Engineer: The target is a DUF1858 domain-containing protein: MKLIKKEDKIGKVLKKFPQTAEIFNEFGLYCVGCMASEYETIEEGAKAHGKKDVEIEELVKKLNLKL

The starting antibody Fv, numbered sequentially along each chain, is: VH: QVQLVQSGAEVKKPGSSVKVSCKASGYTFTNYVTEWVRQAPGQGLEWMGIIITYRDKTDYNQRFKGRVTITADESTSTAYMELSSLRSEDTAVYYCARPPIGIPGGLALWGQGTLVTVSS VL: DIVMTQTPLSLSVTPGQPASISCRSSQSVVDDDGFTYLHWYLQKPGQSPQLLIYEGSNRVSGVPDRFSGSGSGTDFTLKISRVEAEDVGVYYCMQALEIRVTFGQGTKLEIK

Modelled complex:
Amino acid sequence: MKLIKKEDKIGKVLKKFPQTAEIFNEFGLYCVGCMASEYETIEEGAKAHGKKDVEIEELVKKLNLKL
Amino acid sequence: QVQLVQSGAEVKKPGSSVKVSCKASGYTFTNYVTEWVRQAPGQGLEWMGIIITYRDKTDYNQRFKGRVTITADESTSTAYMELSSLRSEDTAVYYCARPPIGIPGGLALWGQGTLVTVSS
Amino acid sequence: DIVMTQTPLSLSVTPGQPASISCRSSQSVVDDDGFTYLHWYLQKPGQSPQLLIYEGSNRVSGVPDRFSGSGSGTDFTLKISRVEAEDVGVYYCMQALEIRVTFGQGTKLEIK
């Protein structure tokens, strides 16, 4: 079952599933103490860090596997 | 001491622009958003917009689309709100505010407010 | 835009008596995961607004326990169990479910 989508806010995913933090860190997206994650989707944050669509798909897959 | 300090009161003519500054101190400016809220005399609170400083990304109340520009200067830890094509109904106190991490829109820190008076 | 409607718009209360303020939203401000994006502010005369209650029911540190927030979905209530002179001001609810937040019209609380 796919509970995390690229349209979900990064901060909300982290709040709901704290174990996902290491996957976000692996992709360079986690900003500890940063308010931006409350307002950015996974897709938006990934693109701001230069990730392409295939990398975004991989990130979402890994996030869901961590659940 | 965590605080937001705004620029002083301004008197403007219709058709001109105003730029209000909001200097942050006591915290890492780029880790937080800054939001702008105004209040016309005797009226309620009206949200104007937000800047996500880390991304230099903004969103605005549609009512102000085209007239409001929110910017930030990381080197001085200062946010700015510029309102153009001023009208008499833009007379208001303008506030900057900031939520804590994890509580979107929970504006716990407010500037002192800047009165902008638009009159001919 | 999510419309926030407060009732009443004005209250006049004898000191020591309770007060209750209602806030209704045009759509739910509780998301699918149960997080509540409803906040309450108090603006005392001549001051900047101050956050009073966040996420429906949580008091900000230093806010007296005579203030309580409750509700869910589209209907929220702020209660003051015993009004004191320092509680005078305008109370606003606000939704933050969306990045474009919206305030209620405000409820002016006065002492008789």
């Amino acid at each position: 079952m796919k509970l995390i989508k690229k349209e979900d806010k990064i901060g909300k995913v982290l709040k709901k599933f704290p174990q996902t933090a290491e996957i976000f860190n692996e992709f360079g997206l986690y900003c500890v103490g940063c308010m931006a994650s409350e307002y950015e989707t996974i897709e938006e944050g990934a693109k701001a860090h230069g990730k392409k669509d295939v990398e975004i798909e991989e990130l979402v897959k890994k996030l869901n596997l961590k659940l | 001491q965590v605080q937001l300090v705004q620029s002083g009161a301004e008197v403007k003519k219709p058709g001109s622009s105003v730029k209000v500054s909001c200097k942050a101190s006591g915290y890492t400016f780029t880790n937080y958003v800054t939001e702008w809220v105004r209040q016309a005399p005797g009226q309620g609170l009206e949200w104007m917009g937000i800047i996500i400083t880390y991304r230099d990304k903004t969103d605005y109340n549609q009512r102000f689309k085209g007239r409001v520009t929110i910017t930030a200067d990381e080197s001085t830890s200062t946010a700015y709100m510029e309102l153009s094509s001023l009208r008499s109904e833009d007379t208001a106190v303008y506030y900057c505010a900031r939520p804590p991490i994890g509580i979107p829109g929970g504006l716990a820190l407010w500037g002192q407010g800047t009165l902008v008076t638009v009159s001919s | 835009d999510i419309v926030m409607t407060q009732t009443p718009l004005s209250l006049s209360v004898t000191p020591g008596q309770p007060a209750s303020i209602s806030c209704r939203s045009s759509q739910s401000v509780v998301d699918d995961d149960g997080f509540t994006y409803l906040h309450w502010y108090l603006q005392k005369p001549g001051q900047s607004p101050q956050l009073l209650i966040y996420e429906g029911s949580n008091r900000v540190s230093g806010v007296p326990d005579r203030f309580s927030g409750s509700g869910s979905g589209t209907d929220f209530t702020l209660k003051i169990s015993r009004v004191e002179a320092e509680d005078v001001g305008v109370y606003y609810c606000m939704q933050a479910l969306e990045i474009r937040v919206t305030f209620g019209q405000g409820t002016k609380l006065e002492i008789k």

Analyst: Every structure and every effect on binding described here is computed rather than measured.

Engineer: Does heavy I101L/P104M impair binding?

Analyst: Yes, binding is predicted to suffer. In the parent sequence, heavy I101 rests against target G33, C34 and M35, and heavy P104 against target E38 and Y39. Both mutations keep hydrophobic side chains, but removing proline may loosen CDR-H3. The mutant cannot be placed reliably, so its contacts are unknown.

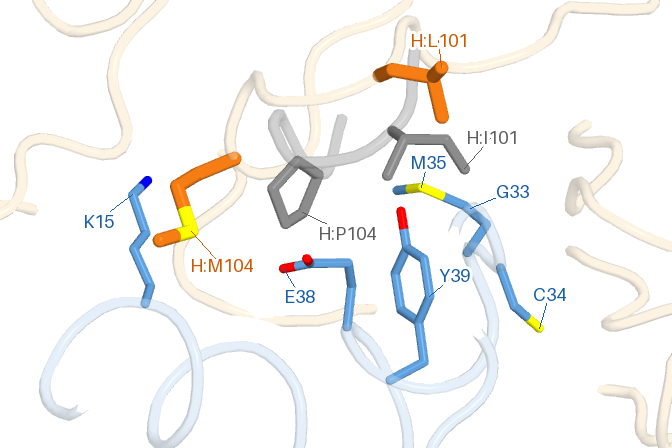
Heavy I101L/P104M overlaid on the parent pose near target M35, E38 and Y39, with old side chains gray, new ones orange and target residues blue. Dashes in these pictures mark polar contacts in a single prediction; the text goes by what most predictions agree on, which may be fewer bonds.

Engineer: Does heavy N31L/V33L/P104Y strengthen the hold on the target?

Analyst: No, predicted binding gets weaker. Heavy N31 makes a backbone hydrogen bond with target M35, while heavy V33 and P104 both touch target Y39. Larger side chains could crowd this patch, though there is no dependable pose to confirm it.

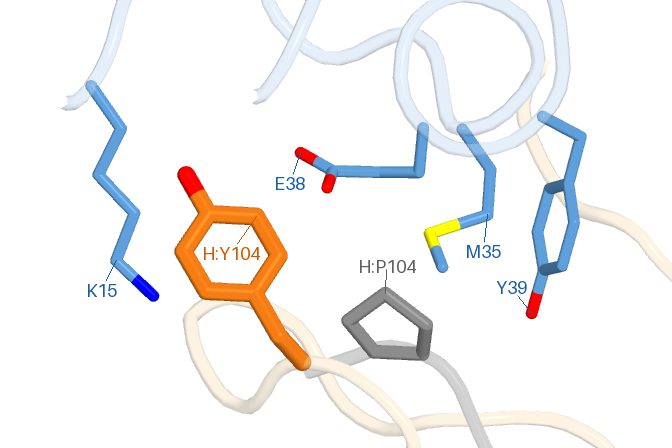
Heavy P104Y overlaid on the parent pose, with target K15, M35, E38 and Y39.

Engineer: Does heavy R55G/G102D with light D31E raise, lower or preserve binding?

Analyst: It lowers predicted binding sharply. Heavy R55 forms a salt bridge with target E40 and a hydrogen bond to H49, and glycine has no side chain for either. Heavy G102D may put an acid near target E38, and light D31E lengthens a partner of target K12. The new arrangement is unresolved.

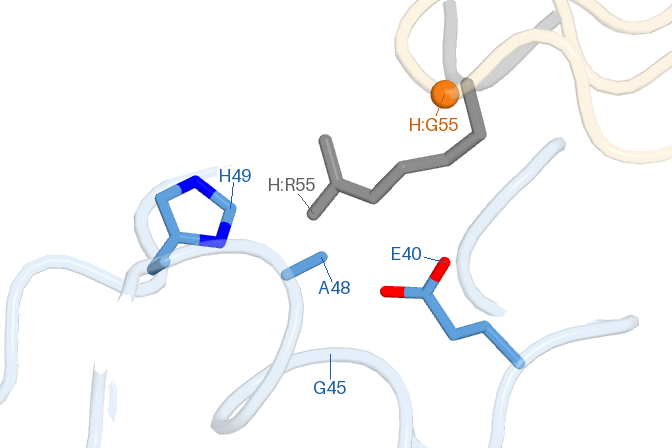
Heavy R55G, with target E40, A48 and H49.

Engineer: Where does heavy G102R/P104I/G105V land relative to the parent sequence?

Analyst: Below it in the predictions, with no trustworthy pose. The backbone of heavy G105 originally hydrogen-bonds to target Y39. Replacing two glycines and a proline together may change the loop shape that supports this bond.

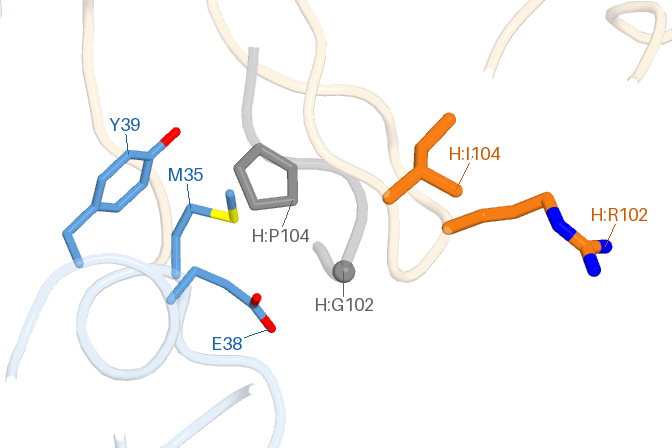
Heavy G102R/P104I overlaid on the parent pose, with target M35, E38 and Y39.

Engineer: Does heavy I52W/R55L/I101V reduce affinity?

Analyst: Yes, computed affinity decreases. Leucine cannot keep the salt bridge from heavy R55 to target E40, tryptophan may be too bulky against target A36 and Y39, and valine offers less surface to target M35. These are inferences, since the mutant's placement is uncertain.

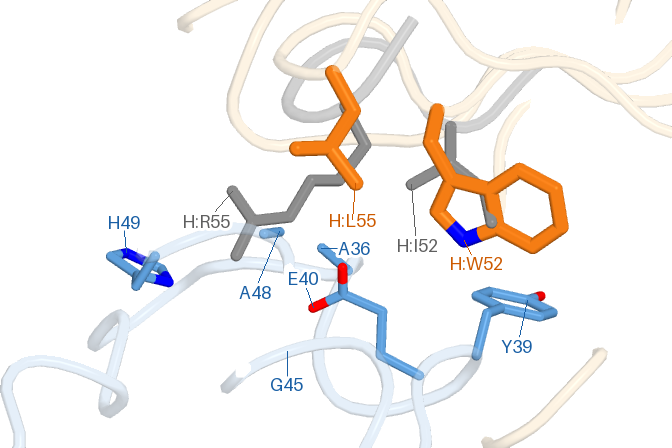
Heavy I52W/R55L overlaid on the parent pose, with target A36, Y39, E40 and H49.

Engineer: Assume heavy N31V/I50L and light I99V are introduced. Is binding predicted to drop?

Analyst: Yes, it is predicted to drop. Heavy I50 and light I99 both contact target Y39, and heavy N31 lies against target C34. Even conservative mutations may spoil the fit around the tyrosine, but no clear pose emerges to show what changes.

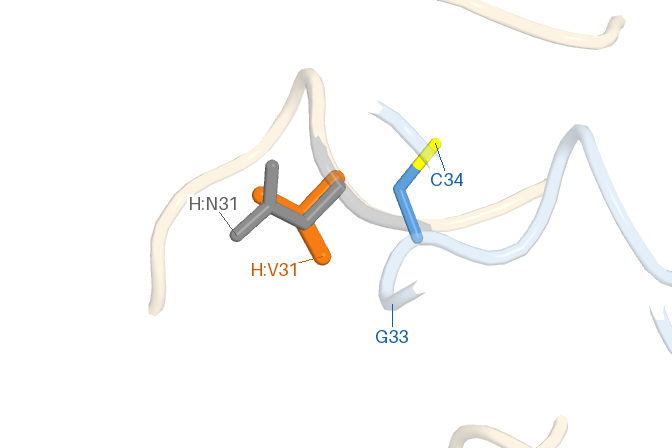
Heavy N31V, with target G33 and C34.

Engineer: Does heavy Y32R/V33F impair binding?

Analyst: Yes, severely, according to the prediction. Heavy Y32 only grazes target M35, whereas heavy V33 fits against both M35 and Y39. Phenylalanine may overfill that space, and arginine adds charge beside a hydrophobic patch. The mutant's own contacts cannot be assigned.

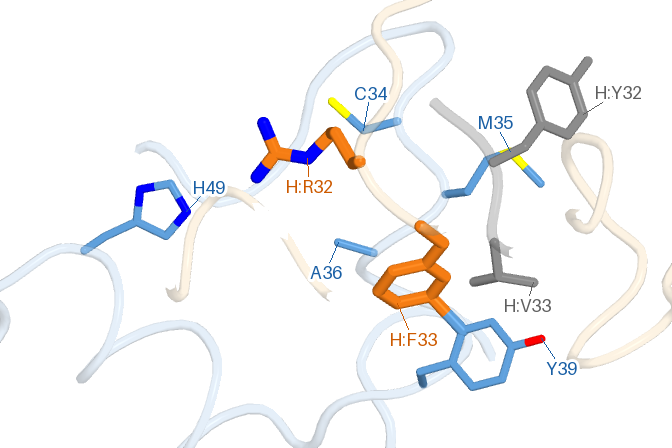
Heavy Y32R/V33F, with target C34, M35, A36 and Y39.

Engineer: Does heavy G102R with light F35M strengthen binding?

Analyst: No, predicted binding stays roughly where it is, and the parent sequence is kept. Where glycine hardly reaches the target, heavy R102 gains a salt bridge with target E38 and hydrogen bonds to S37 and the V32 backbone. However, light M35 touches target K15 without K12, and heavy K57 loses its bridge to target E44. Gains and losses may cancel.

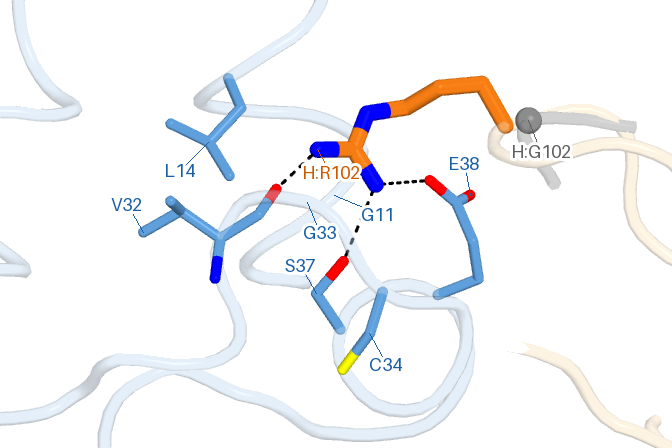
Heavy G102R, with target V32, S37 and E38.

Engineer: Does heavy I101L/P104M with light D33Y raise, lower or preserve binding?

Analyst: It raises predicted binding, and this mutant becomes the parent sequence. Light D33 forms salt bridges with target K12 and K16. Tyrosine trades those for packing across target K2, D8, K12, V13, K16 and F17, a hydrogen bond to D8 and a backbone hydrogen bond to K16. Lysines have long hydrocarbon stems, which plausibly suit an aromatic ring.

Heavy L101 keeps the isoleucine's partners, heavy M104 retains target Y39, and light D32 gains a salt bridge with target K2. Since the two heavy mutations fare worse by themselves, light D33Y makes the difference in this background.

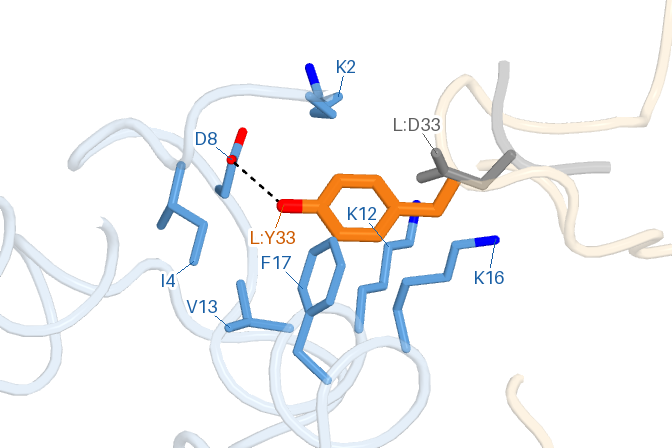
Light D33Y, with target K2, D8, K12, V13, K16 and F17.

Engineer: Where does heavy Y54R with light Y33R land?

Analyst: Far below the parent sequence in predicted binding, and without a settled pose. Heavy Y54 contacts target A36, while light Y33 covers the lysine-rich patch. Arginine at light 33 removes the ring and may be repelled by those lysines, although this mutant cannot separate the two mutations.

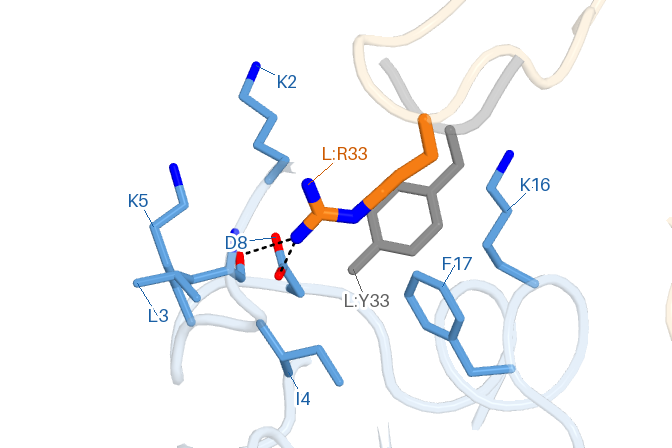
Light Y33R, with target K2, D8, K16 and F17.

Engineer: Does heavy P100T with light I99T reduce affinity?

Analyst: No, modelled affinity increases, and both mutations carry forward. Heavy T100 brushes target M35, as the proline does, and also E38. Light T99 touches target Y39 more faintly than isoleucine. These contacts do not explain the gain.

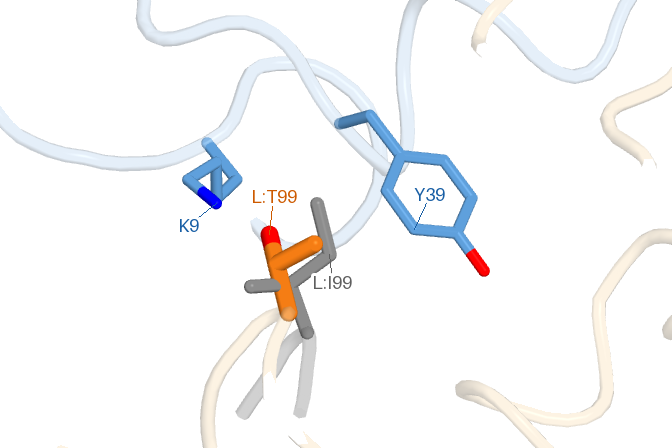
Light I99T, with target K9 and Y39.

Engineer: Suppose heavy G102E/M104V and light F35Q are introduced. Is binding predicted to drop?

Analyst: Yes, a large drop is predicted. Heavy G102 makes backbone hydrogen bonds to target K15 and E38, while glutamate finds no lasting contact. Light F35 spans target K12, K15 and K16, but glutamine keeps only K15. Closer packing of heavy V104 against target E38 apparently cannot compensate.

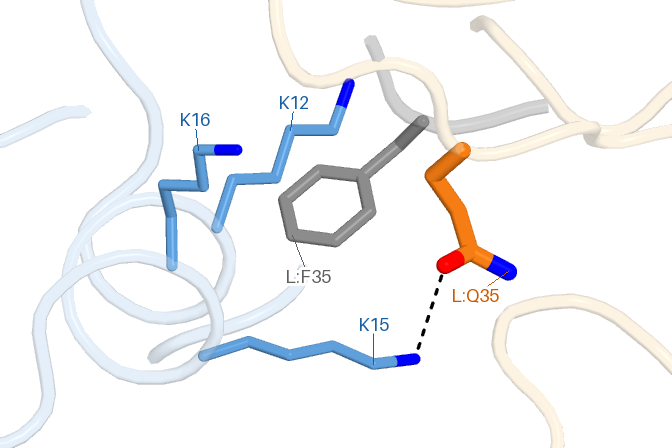
Light F35Q, with target K12, K15 and K16.

Engineer: Does heavy T53V/Y54R impair binding?

Analyst: No, it improves predicted binding, and both mutations join the parent sequence. Heavy R54 keeps the tyrosine's contact with target A36 and adds C34, while heavy I52 also gains contact with target A36. Heavy 53 has no steady contact before or after, so any contribution is probably indirect. Neither mutation is isolated, but the result suggests that light Y33R drives the earlier loss involving heavy Y54R.

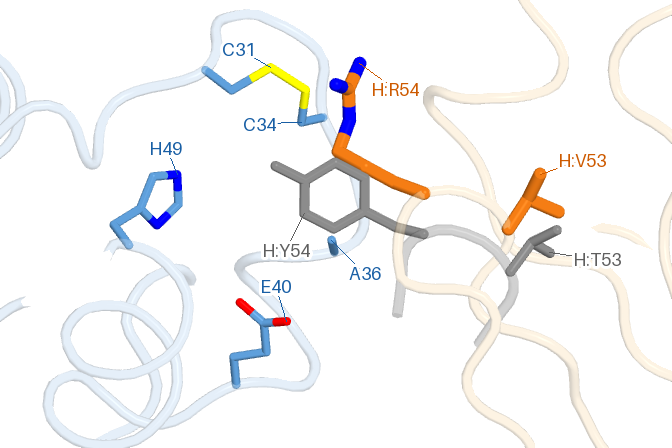
Heavy T53V/Y54R, with target C31, C34, A36 and E40.

Engineer: Does heavy N31G/L101N with light D32E tighten the hold?

Analyst: No, computed binding gets much weaker. Heavy G31 still bonds to the target backbone but no longer packs against target G33 and C34. Heavy N101 also loses target G33, and light E32 gives up the salt bridges to target K2 and K12 while staying near the like-charged D8. Losses on both chains probably contribute.

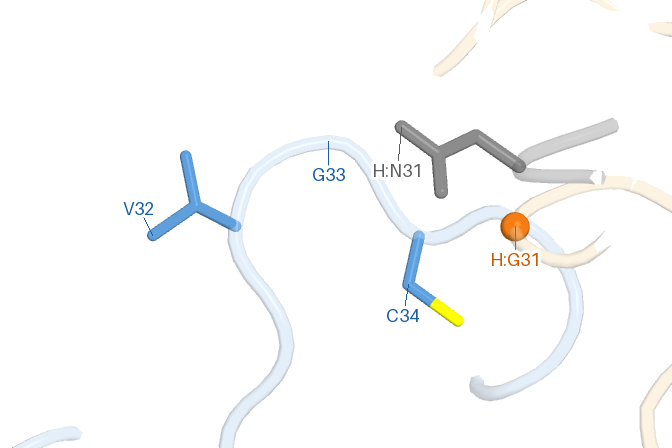
Heavy N31G, with target V32, G33 and C34.

Engineer: Does light Y33D/T99G raise, lower or preserve binding?

Analyst: It lowers predicted binding greatly. The broad footprint of light Y33 shrinks to target K12 alone, light G99 loses the threonine's contact with target Y39, and the pose shifts. Aspartate restores a salt bridge to that lysine, but this seems a poor exchange for the ring.

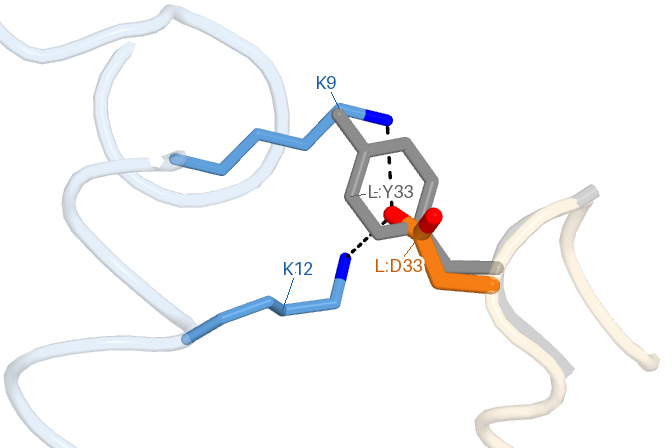
Light Y33D, with the old binder overlaid on the new pose, near target K9 and K12.

Engineer: Where does heavy L101K with light F35H land?

Analyst: Below the parent sequence, by prediction. Heavy K101 retains target G33 and M35 and adds a hydrogen bond to the G33 backbone. However, light H35 loses target K12, as do light D31 and D32, although light E98 gains a bridge to it. That rearrangement, or the cost of placing charge against methionine, may outweigh the new bonds.

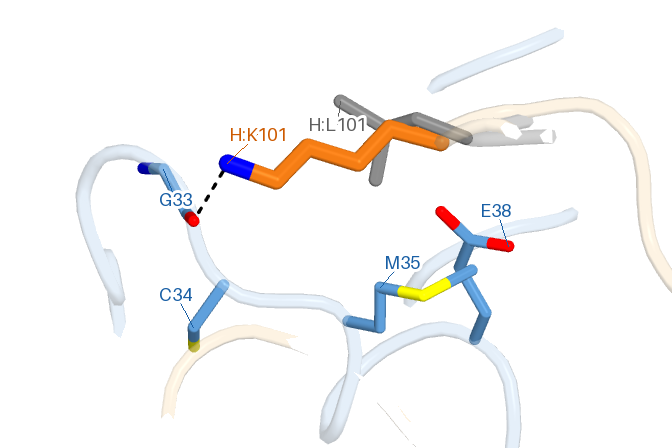
Heavy L101K, with target G33, C34, M35 and E38.

Engineer: Does heavy N31G with light Y33D/T99G reduce affinity?

Analyst: Yes, predicted affinity falls steeply. The mutations remove side chains that meet target G33 and C34, the lysine-rich patch and Y39. No reliable pose results, but the loss agrees with the earlier mutants containing these mutations.

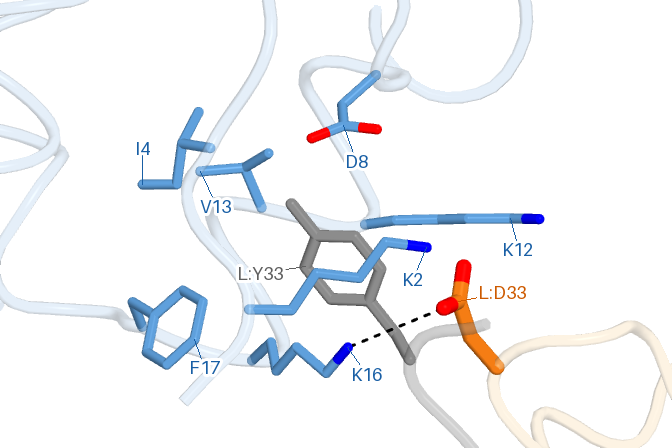
Light Y33D, with target K2, D8, K12, V13, K16 and F17.

Engineer: Which design is best overall?

Analyst: The one carrying heavy T53V/Y54R/P100T/I101L/P104M and light D33Y/I99T. Its predicted binding is far better than the start's, with moderate confidence in the interface. Its sequence is: VH: QVQLVQSGAEVKKPGSSVKVSCKASGYTFTNYVTEWVRQAPGQGLEWMGIIIVRRDKTDYNQRFKGRVTITADESTSTAYMELSSLRSEDTAVYYCARPTLGIMGGLALWGQGTLVTVSS VL: DIVMTQTPLSLSVTPGQPASISCRSSQSVVDDYGFTYLHWYLQKPGQSPQLLIYEGSNRVSGVPDRFSGSGSGTDFTLKISRVEAEDVGVYYCMQALETRVTFGQGTKLEIK

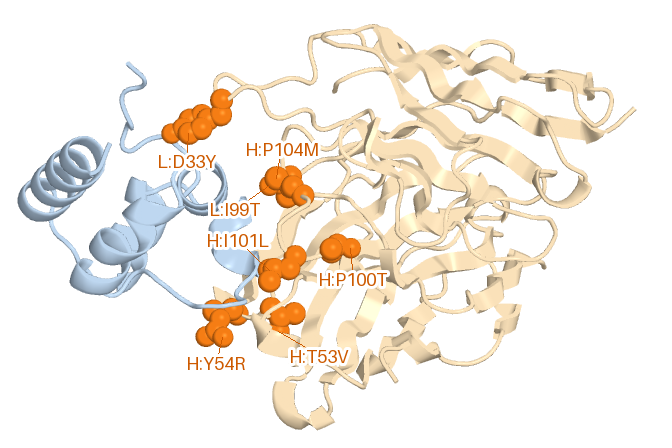
The final complex, with the target pale blue, the binder pale orange and side chains that differ from the start as orange spheres.

Engineer: What does this target want from a binder?

Analyst: The predictions favor covering two patches. On the lysine-rich one, they favor aromatic rings at light Y33 and F35, with acids at light D31, D32, E55 and E98 pairing with target lysines. Tyrosine at light 33 has the clearest support, since other positions change only in combination.

Around target G33 to Y39, they favor moderately sized aliphatic side chains at heavy V33, I50, I52, P99, L101 and M104, along with threonine at light 99. Heavy N31 and G102 supply backbone hydrogen bonds, heavy R54 lies against target C34 and A36, and heavy R55 pairs with target E40.

The predictions disfavor combinations that add bulk at heavy 33 or 52, put an acid at heavy 102, remove heavy N31 or R55, or replace light Y33 with a charged residue.